# A helical minibinder against a Bdellovibrio AraC-family regulator

The target was an AraC-family transcriptional regulator from Bdellovibrio, possibly a single domain of it.

Target sequence: MTHSFTQKADIKIVGISVRTSNGAEMKGSGKIGAHWQKFFSDGVMQKIPNQIAEGPIYAIYTDYESDVNGEYSFVLGKEVSSFDNLPDGLISKVLPASRYAAFTSKQGQMPNVVIELWQHIWGLSPADLGAERAYEADFEVYDQRSADPQNCQVDVFLSVR

Starting binder, 63 residues: RLTKKEEILFALAAVAASYQRLLQFAFFRARENGGKIDEETREIVERAREEFEEEVEYLYRLL

Predicted complex (target, then binder):
């Protein structure tokens, strides 16, 4: 599996956020699953104004306390053109302009394609990655290629220095 | 409105996210301990793996 580097401008996101840590996820008090459930059961996508047309769902790990070992925010949302008319109960988040290592999963079944991609990522040394992770924002992109769970492909972007 | 397939897809995404974050924690704890995973962490990971496999199997039966 290979990855490339790309520069991205600021990304305006509207969605919902929860605070968690990998330690909390390990101890059976996982918030990430519940956050996904809230996202679609509350119809969050339908409430987001000013969406970029036909844009993907962003699953974002950001606001890191430190690195993978600390607390972070898990944000589910869509890219928007502006924060005008933000509904109560939704948050606005700007992912600042940054350099990213871009990964595309194998095509295959959920959840394996996403899990295997992350396993690959956390096994990379800085030398293998070709950069140091910045821990600004790391996110999964769910677009049309992910629509069939039996034949799915997902992108992951890791912020780097 | 989400279709049934979309709901199952997002439930699978939730399972993937939870499980990979747990595995990442276990991996980095082992790295800090000279490549050895402690017994408590190993037991948690094995239990989580069983739950993960059961949930994935269940979700695919709904498709």
């Amino acid at each position: 599996m290979t990855h490339s580097f790309t520069q991205k401008a600021d990304i305006k996101i509207v969605g919902i956020s929860v605070r968690t840590s990998n330690g909390a996820e390990m101890k059976g008090s996982g918030k990430i699953g519940a956050h996904w459930q809230k996202f679609f059961s509350d119809g969050v996508m339908q409430k987001i104004p000013n969406q970029i047309a036909e844009g993907p769902i962003y699953a974002i790990y950001t606001d890191y306390e430190s690195d993978v070992n600390g607390e972070y925010s898990f944000v589910l949302g869509k890219e928007v053109s502006s924060f005008d008319n933000l509904p109560d109960g939704l948050i606005s988040k700007v992912l600042p302009a940054s350099r990213y290592a871009a990964f595309t999963s194998k095509q295959g079944q959920m959840p394996n394609v996403v899990i295997e991609l992350w396993q690959h990522i956390w096994g990379l040394s800085p030398a293998d990655l070709g950069a140091e992770r910045a821990y600004e924002a790391d996110f999964e992109v769910y677009d049309q290629r992910s629509a069939d769970p039996q034949n799915c492909q997902v992108d992951v972007f890791l912020s780097v220095r | 409105r989400l279709t049934k397939k979309e709901e199952i897809l997002f439930a699978l995404a939730a399972v993937a996210a939870s499980y990979q974050r747990l595995l990442q924690f276990a991996f980095f704890r082992a790295r800090e301990n000279g490549g050895k995973i402690d017994e408590e962490t190993r037991e948690i990971v094995e239990r989580a793996r069983e739950e993960f496999e059961e949930e994935v199997e269940y979700l695919y039966r709904l498709l």

The target's site included helical surfaces around Trp36 and Phe40, around Asn22 and Met26, and from Pro111 to Trp122, along with loops carrying Met110 and Pro149. The binder's first helix supplied most of the contacts, supported by its second. All structures and outcomes here are model predictions, not experimental results.

## Along the first helix

Trial 1 made the change A16H, at an alanine resting against target Pro111, Val114 and Ile115. Predicted binding under A16H was impaired, so the starting design remained the running best. Histidine kept the same neighbours, but binder Ala13 lost target Tyr142, suggesting that the bulky ring shifted the helix.

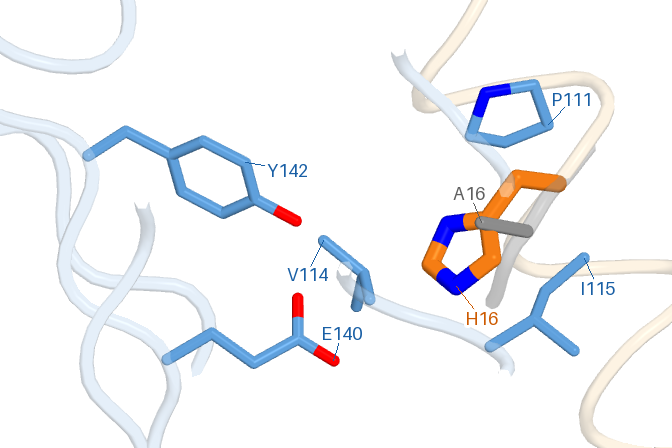
A16H beside target Pro111, Val114 and Ile115, with the old side chain gray, the new one orange and target residues blue. Only one of the repeated predictions is pictured each time, with dashes for its possible hydrogen bonds; the description keeps to bonds found in a majority of the models.

Trial 2 paired R21Y with V56I. Binder Arg21 had touched target Asn22, Glu25 and Tyr61, and binder Val56 had met target Pro111. The predicted binding outlook was strongly negative, and both changes were dropped. No reliable pose emerged. Removing a positive charge near target Glu25 may have hurt, but neither change was tested alone.

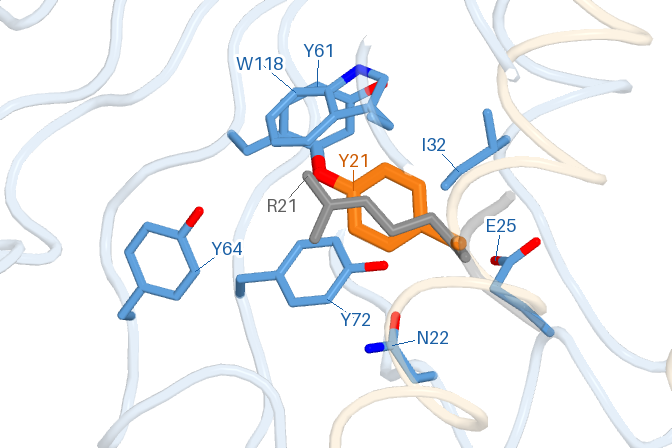
R21Y among target Asn22, Glu25 and Tyr61.

Trial 3 combined A16V, facing target Pro111, Val114 and Ile115, with F25Y, facing target Asn22, Gly23 and Met26. Following these changes, the binder was expected to bind more tightly, and it became the running best. Both positions kept their partners, and binder Gln20 gained a hydrogen bond to target Tyr61. Compact, nonpolar valine plausibly suited its hydrophobic patch better than histidine had, although the tyrosine may have contributed.

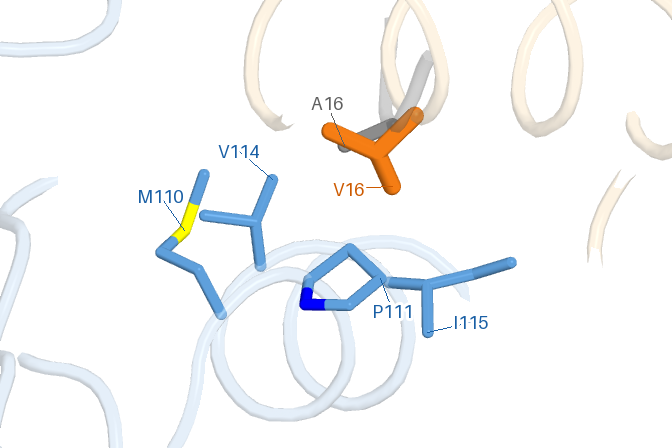
A16V beside target Met110, Pro111, Val114 and Ile115.

## The target loop around Pro149

Trial 4 introduced L63S at the binder's C-terminus, where leucine lay against target Gln150. The prediction flagged a possible large loss of affinity, and leucine stayed. Serine made no lasting contact with the target, while binder Tyr60 picked up target Gln109. Lost packing may have mattered, but it hardly explains so large a drop.

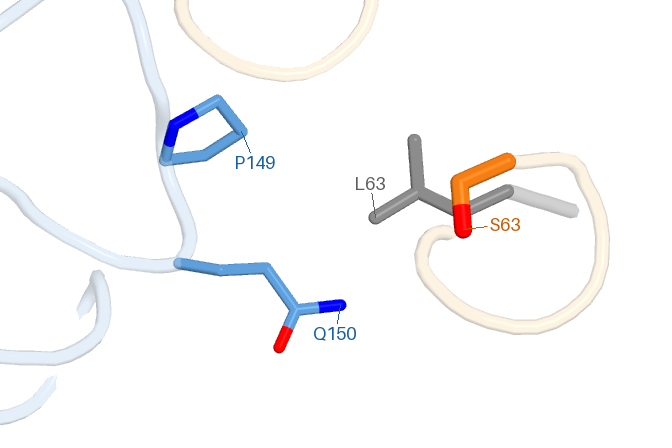
L63S near target Pro149 and Gln150.

## Near target Trp36 and Glu25

Trial 5 joined A13P and R21K. Binder Ala13 had touched target Trp36 and Tyr142, while the arginine reached target Asn22, Glu25, Ile32, Tyr61 and Tyr72. With the pair introduced, computed affinity fell steeply, and neither was kept. The binder could not be placed with confidence. Proline lacks the backbone NH that a helix needs, making it a suspect, though the lysine could also have been responsible.

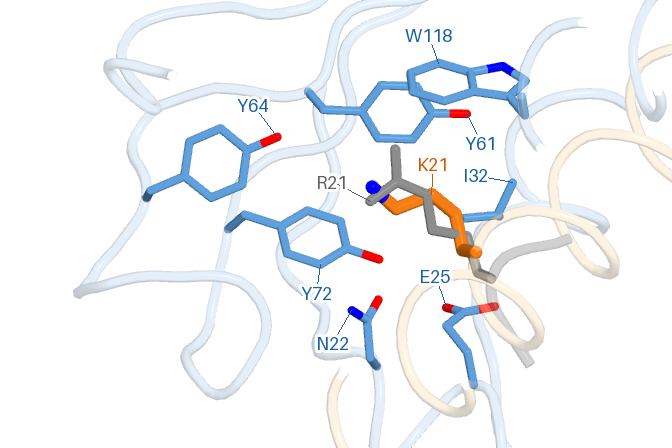
R21K among target Asn22, Glu25, Ile32, Tyr61 and Tyr72.

## Between target Met110 and Pro149

Trial 6 tested L9E, replacing a leucine nestled among target Met110, Ser146, Ala147 and Pro149. As far as predicted binding went, L9E was highly detrimental, and it was discarded. No dependable pose was found, probably because burying a carboxylate among uncharged neighbours is costly.

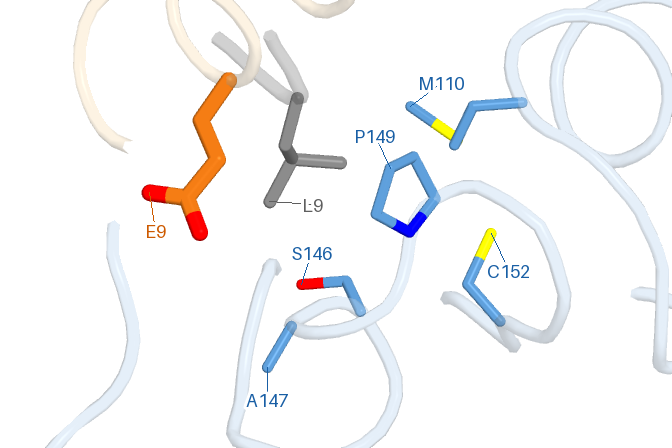
L9E beside target Met110, Ser146, Ala147 and Pro149.

Trial 7 tested L9M, replacing the same leucine in the same surroundings. Modelled binding improved, and this design became the running best. Methionine kept target Met110, Ser146 and Pro149, gave up Ala147, and reached Tyr142 and Cys152. Binder Glu6, Phe10 and Leu12 also gained contacts. The unbranched, flexible side chain apparently extended farther into the pocket while staying nonpolar.

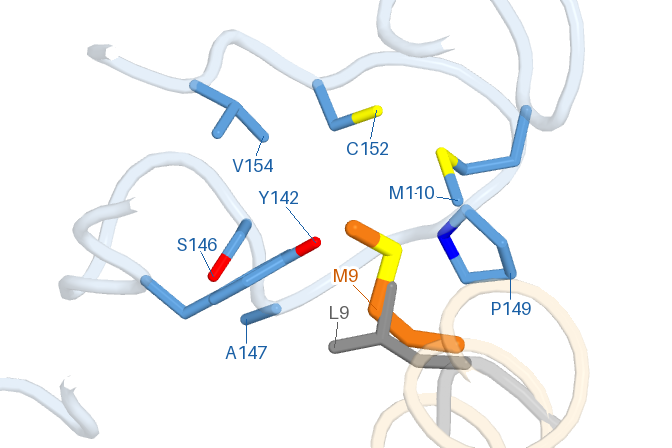
L9M among target Met110, Tyr142, Pro149 and Cys152.

## The middle of the first helix

Trial 8 made R21K alone, where arginine touched target Asn22, Glu25, Ile32 and Tyr61. The predicted outlook was neutral, and the running best kept arginine. Lysine met the same residues, so either long, positive side chain seemed to serve in this background.

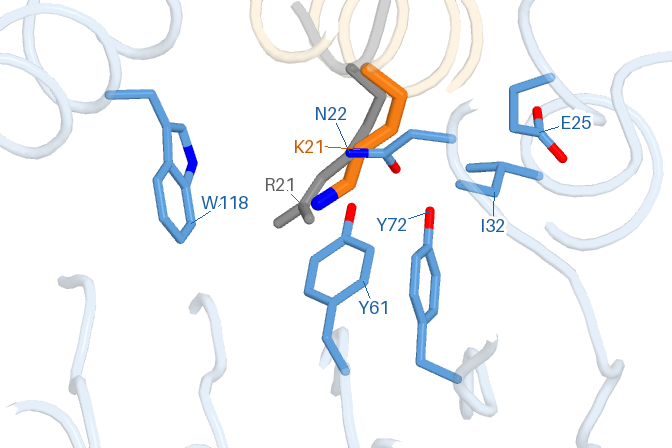
R21K among target Asn22, Glu25, Ile32 and Tyr61.

Trial 9 made L23Q, at a leucine leaning on target Trp122. The binder was expected to bind about as tightly as the running best, which stayed unchanged. Glutamine also lay against the tryptophan, its methylene groups perhaps standing in for leucine.

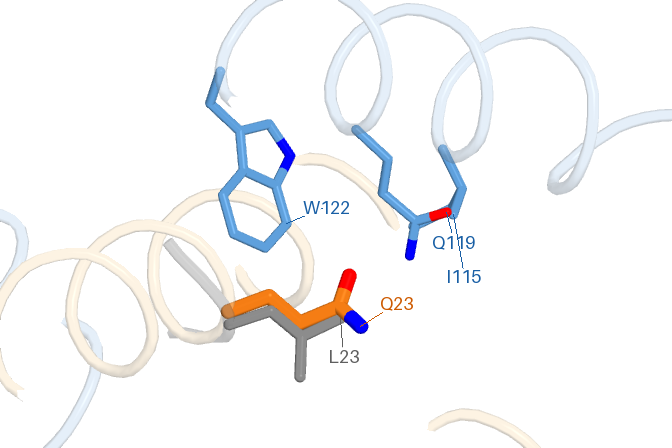
L23Q near target Ile115, Gln119 and Trp122.

Trial 10 combined A14L, V16A and R21K. The alanine had touched target Trp36, the valine the target's Pro111 patch, and the arginine the target residues around Glu25. The prediction flagged a possible large affinity loss, and the set was dropped. Leucine added target Gly33 and Gln37, but lysine missed target Asn22 and Glu25, and binder Lys5 lost its salt bridge to target Asp148. Such scattered losses suggested a displaced helix, without singling out one change.

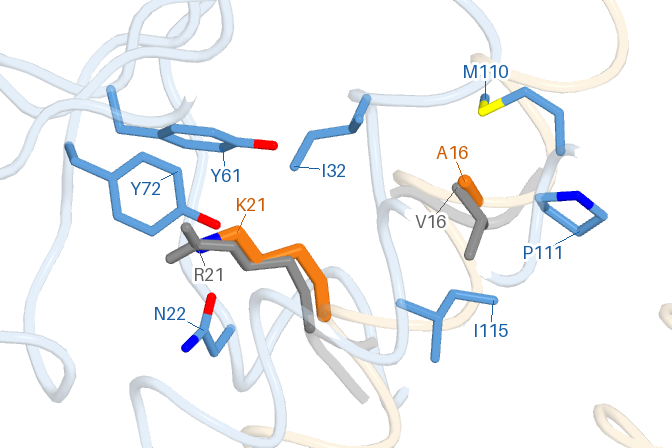
R21K and V16A with target Ile32, Tyr61, Pro111 and Ile115.

Trial 11 brought together A14L, A17S and L23Q. Binder Ala14 and Leu23 had met target Trp36 and Trp122, respectively, while binder Ala17 only grazed target Ile32, Trp36 and Tyr61. With these introduced, predicted affinity fell, and none was retained. The new leucine again added target Gly33 and Gln37, and serine hydrogen-bonded to target Trp36. However, binder Phe10 lost target Trp36 and Tyr142, possibly pushed away by the added bulk.

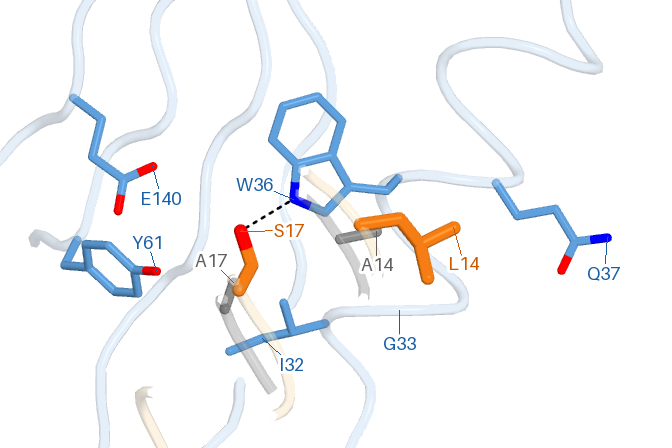
A14L and A17S near target Gly33, Trp36 and Gln37.

## Contacts across both helices

Trial 12 made Y19F, Q20H and Y60N. Binder Tyr19 and Gln20 had touched target Ile115 and Trp118, respectively. Binder Tyr60 had lain against target Gln109, Met110, Pro149 and Gln150, hydrogen-bonding to the backbone of Met110 and Pro149. For modelled binding, the combination was detrimental and was set aside. Phenylalanine kept its contact, and histidine added target Trp122 and a hydrogen bond to target Tyr61, but asparagine merely brushed target Met110. Losing the tyrosine's bridge between two loops probably outweighed those gains.

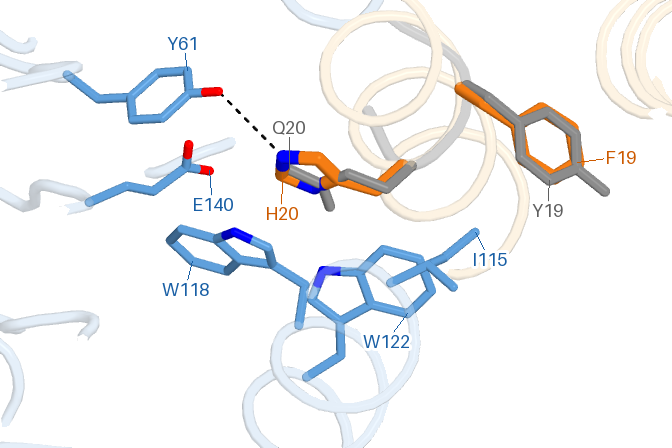
Q20H and Y19F with target Tyr61, Ile115, Trp118 and Trp122.

Trial 13 paired M9L, in the pocket lined by target Met110, Tyr142 and Cys152, with R21K, beside target Glu25 and Tyr61. Predicted binding was severely impaired, and the running best stood. No trustworthy pose remained. This sequence differed from the trial 3 design only by R21K, suggesting that tolerance of lysine depended on having binder Met9.

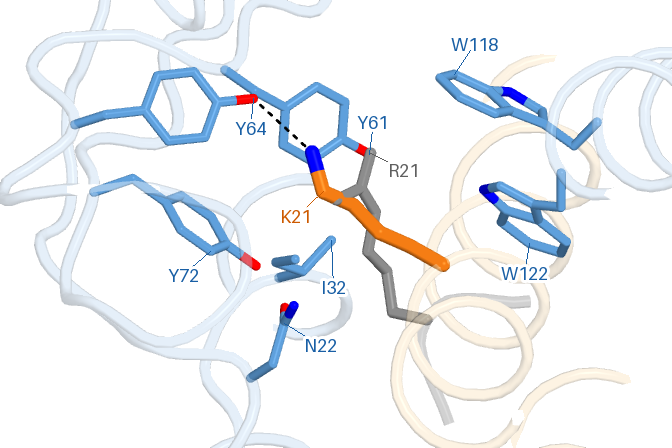
R21K near target Asn22, Ile32 and Tyr61.

Trial 14 combined L2F, S18A and Y25A. The leucine had touched target Phe40, the serine had skimmed target Glu25, Ile32 and Gly33, and the tyrosine had covered target Asn22, Gly23 and Met26. The computed outlook was neutral, and nothing was carried forward. Binder Phe2 added target Met45, binder Ala18 stayed peripheral, and binder Ala25 lost target Gly23. Binder Gln24 also lost its hydrogen bond to target Asn22. Gains and losses may have cancelled.

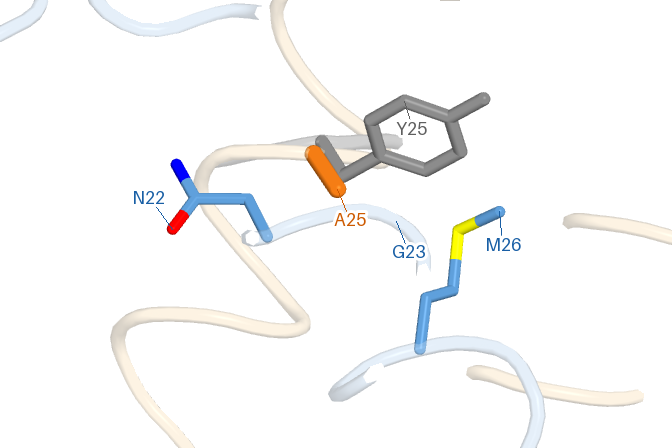
Y25A beside target Asn22, Gly23 and Met26.

Trial 15 paired L2M, next to target Phe40, with Y60A, at the tyrosine spanning target Met110 and Pro149. Following these changes, the binder was predicted to bind far less tightly, and both were dropped. Methionine added target Met45, but alanine held no stable contact, and binder Met9 lost target Cys152. As in trial 12, removing the tyrosine was the likelier cause, though it was not isolated.

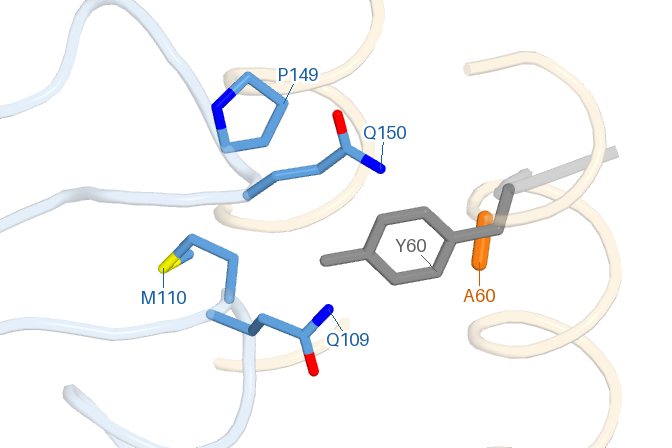
Y60A with target Gln109, Met110, Pro149 and Gln150.

## Against target Trp36 and Trp122

Trial 16 made A14L alone, at the alanine touching target Trp36. The prediction flagged a possible large loss of affinity, so alanine stayed. There was no reliable pose to inspect. Every design carrying this leucine had fared worse, suggesting too little room against the target helix.

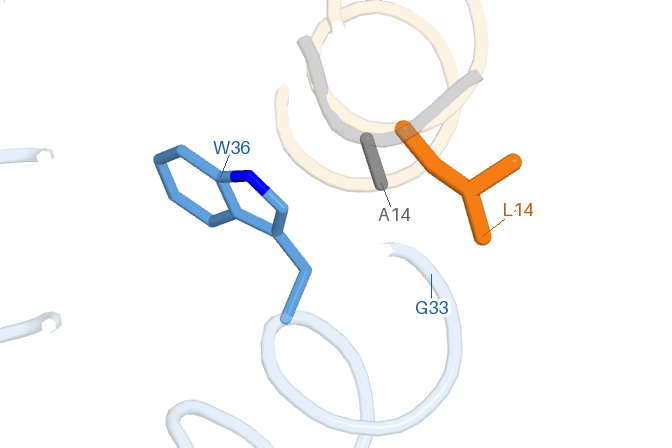
A14L beside target Gly33 and Trp36.

Trial 17 tested Q24F, where glutamine hydrogen-bonded to target Asn22 and touched target Val68 and Trp122. With Q24F introduced, computed affinity fell, and glutamine was retained. The ring kept the packing but lost the hydrogen bond, and binder Ile44 lost target Met26. That bond had vanished without net cost in trial 14, so the ring's bulk may also have mattered.

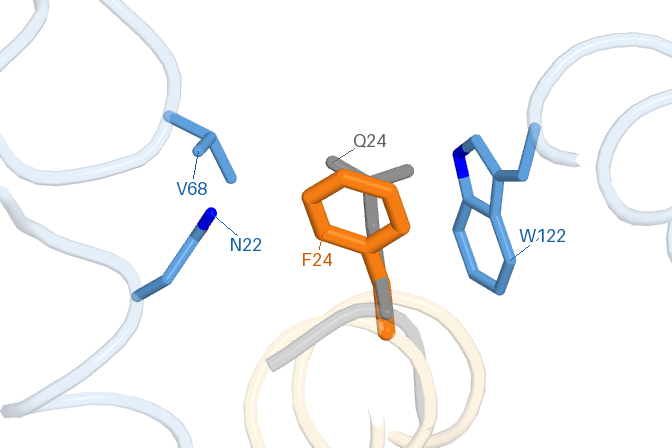
Q24F among target Asn22, Val68 and Trp122.

Trial 18 tested L23R, at the leucine resting on target Trp122. As far as predicted binding went, it was strongly detrimental and was rejected. Arginine left the tryptophan for target Gln119, while binder Arg21 lost target Glu25 and binder Gln24 lost its hydrogen bond. Since glutamine had been tolerated here, charge or length seemed a likelier problem than polarity alone.

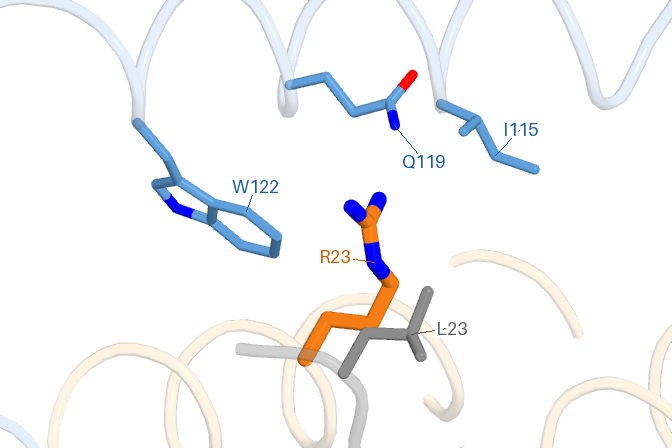
L23R near target Ile115, Gln119 and Trp122.

Trial 19 combined Q20V, R21K and Q24E. Binder Gln20 had touched target Trp118, the arginine had met the target residues around Glu25, and binder Gln24 had linked target Asn22, Val68 and Trp122. Predicted binding under these changes improved, making this the running best. Valine contacted target Ile115, Trp118 and Trp122, and lysine kept arginine's partners. Glutamate retained glutamine's contacts and added a hydrogen bond to target Trp122. Broader nonpolar packing and the extra bond were both plausible contributors, but their effects could not be separated.

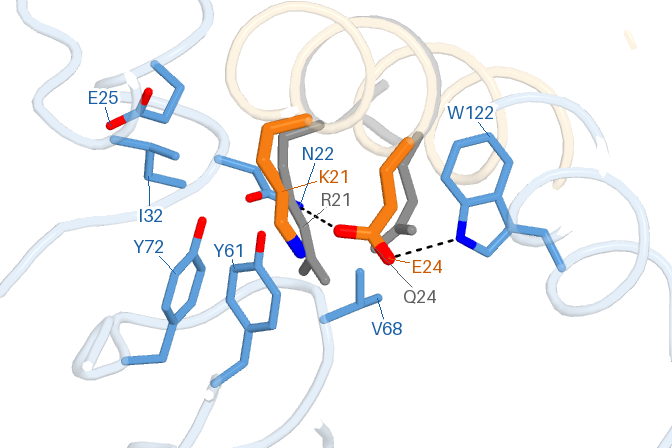
R21K and Q24E with target Asn22, Glu25, Tyr61, Val68 and Trp122.

## The whole interface

The trial 19 design was the best overall, and was predicted to bind far better than the start. It carried L9M, A16V, Q20V, R21K, Q24E and F25Y.

Final sequence: RLTKKEEIMFALAAVVASYVKLLEYAFFRARENGGKIDEETREIVERAREEFEEEVEYLYRLL

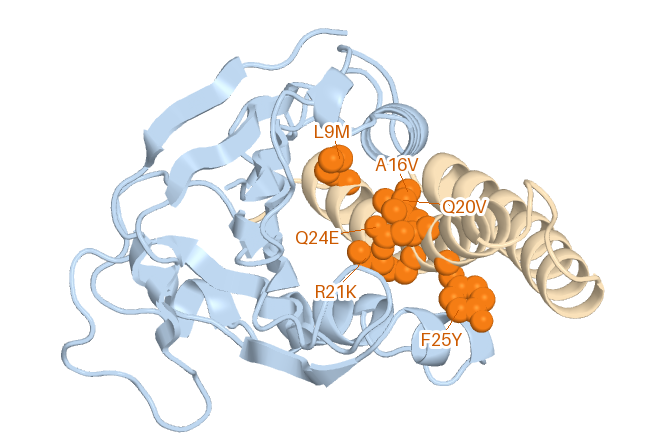
The final complex, with the target pale blue, the binder pale orange and side chains that differ from the start as orange spheres.

For this target, the predictions favored a binder helix with carefully sized nonpolar side chains: methionine at 9 reaching target Tyr142 and Cys152, and alanine at 14 against target Trp36, alongside the retained binder Phe10 and Ala13. Valines at binder positions 16 and 20 suited the surface around target Ile115, though both arrived with other changes.

They also favored a long, positive side chain at binder position 21, with lysine tolerated only alongside Met9, an uncharged one at 23 against target Trp122, and a hydrogen-bond acceptor at 24. Toward the binder's C-terminus, they favored keeping Tyr60 across the two target loops and Leu63 beside it. They disfavored glutamate at binder position 9, leucine at 14, histidine at 16, arginine at 23, phenylalanine at 24 and serine at 63, and, less certainly, proline at 13 and tyrosine at 21.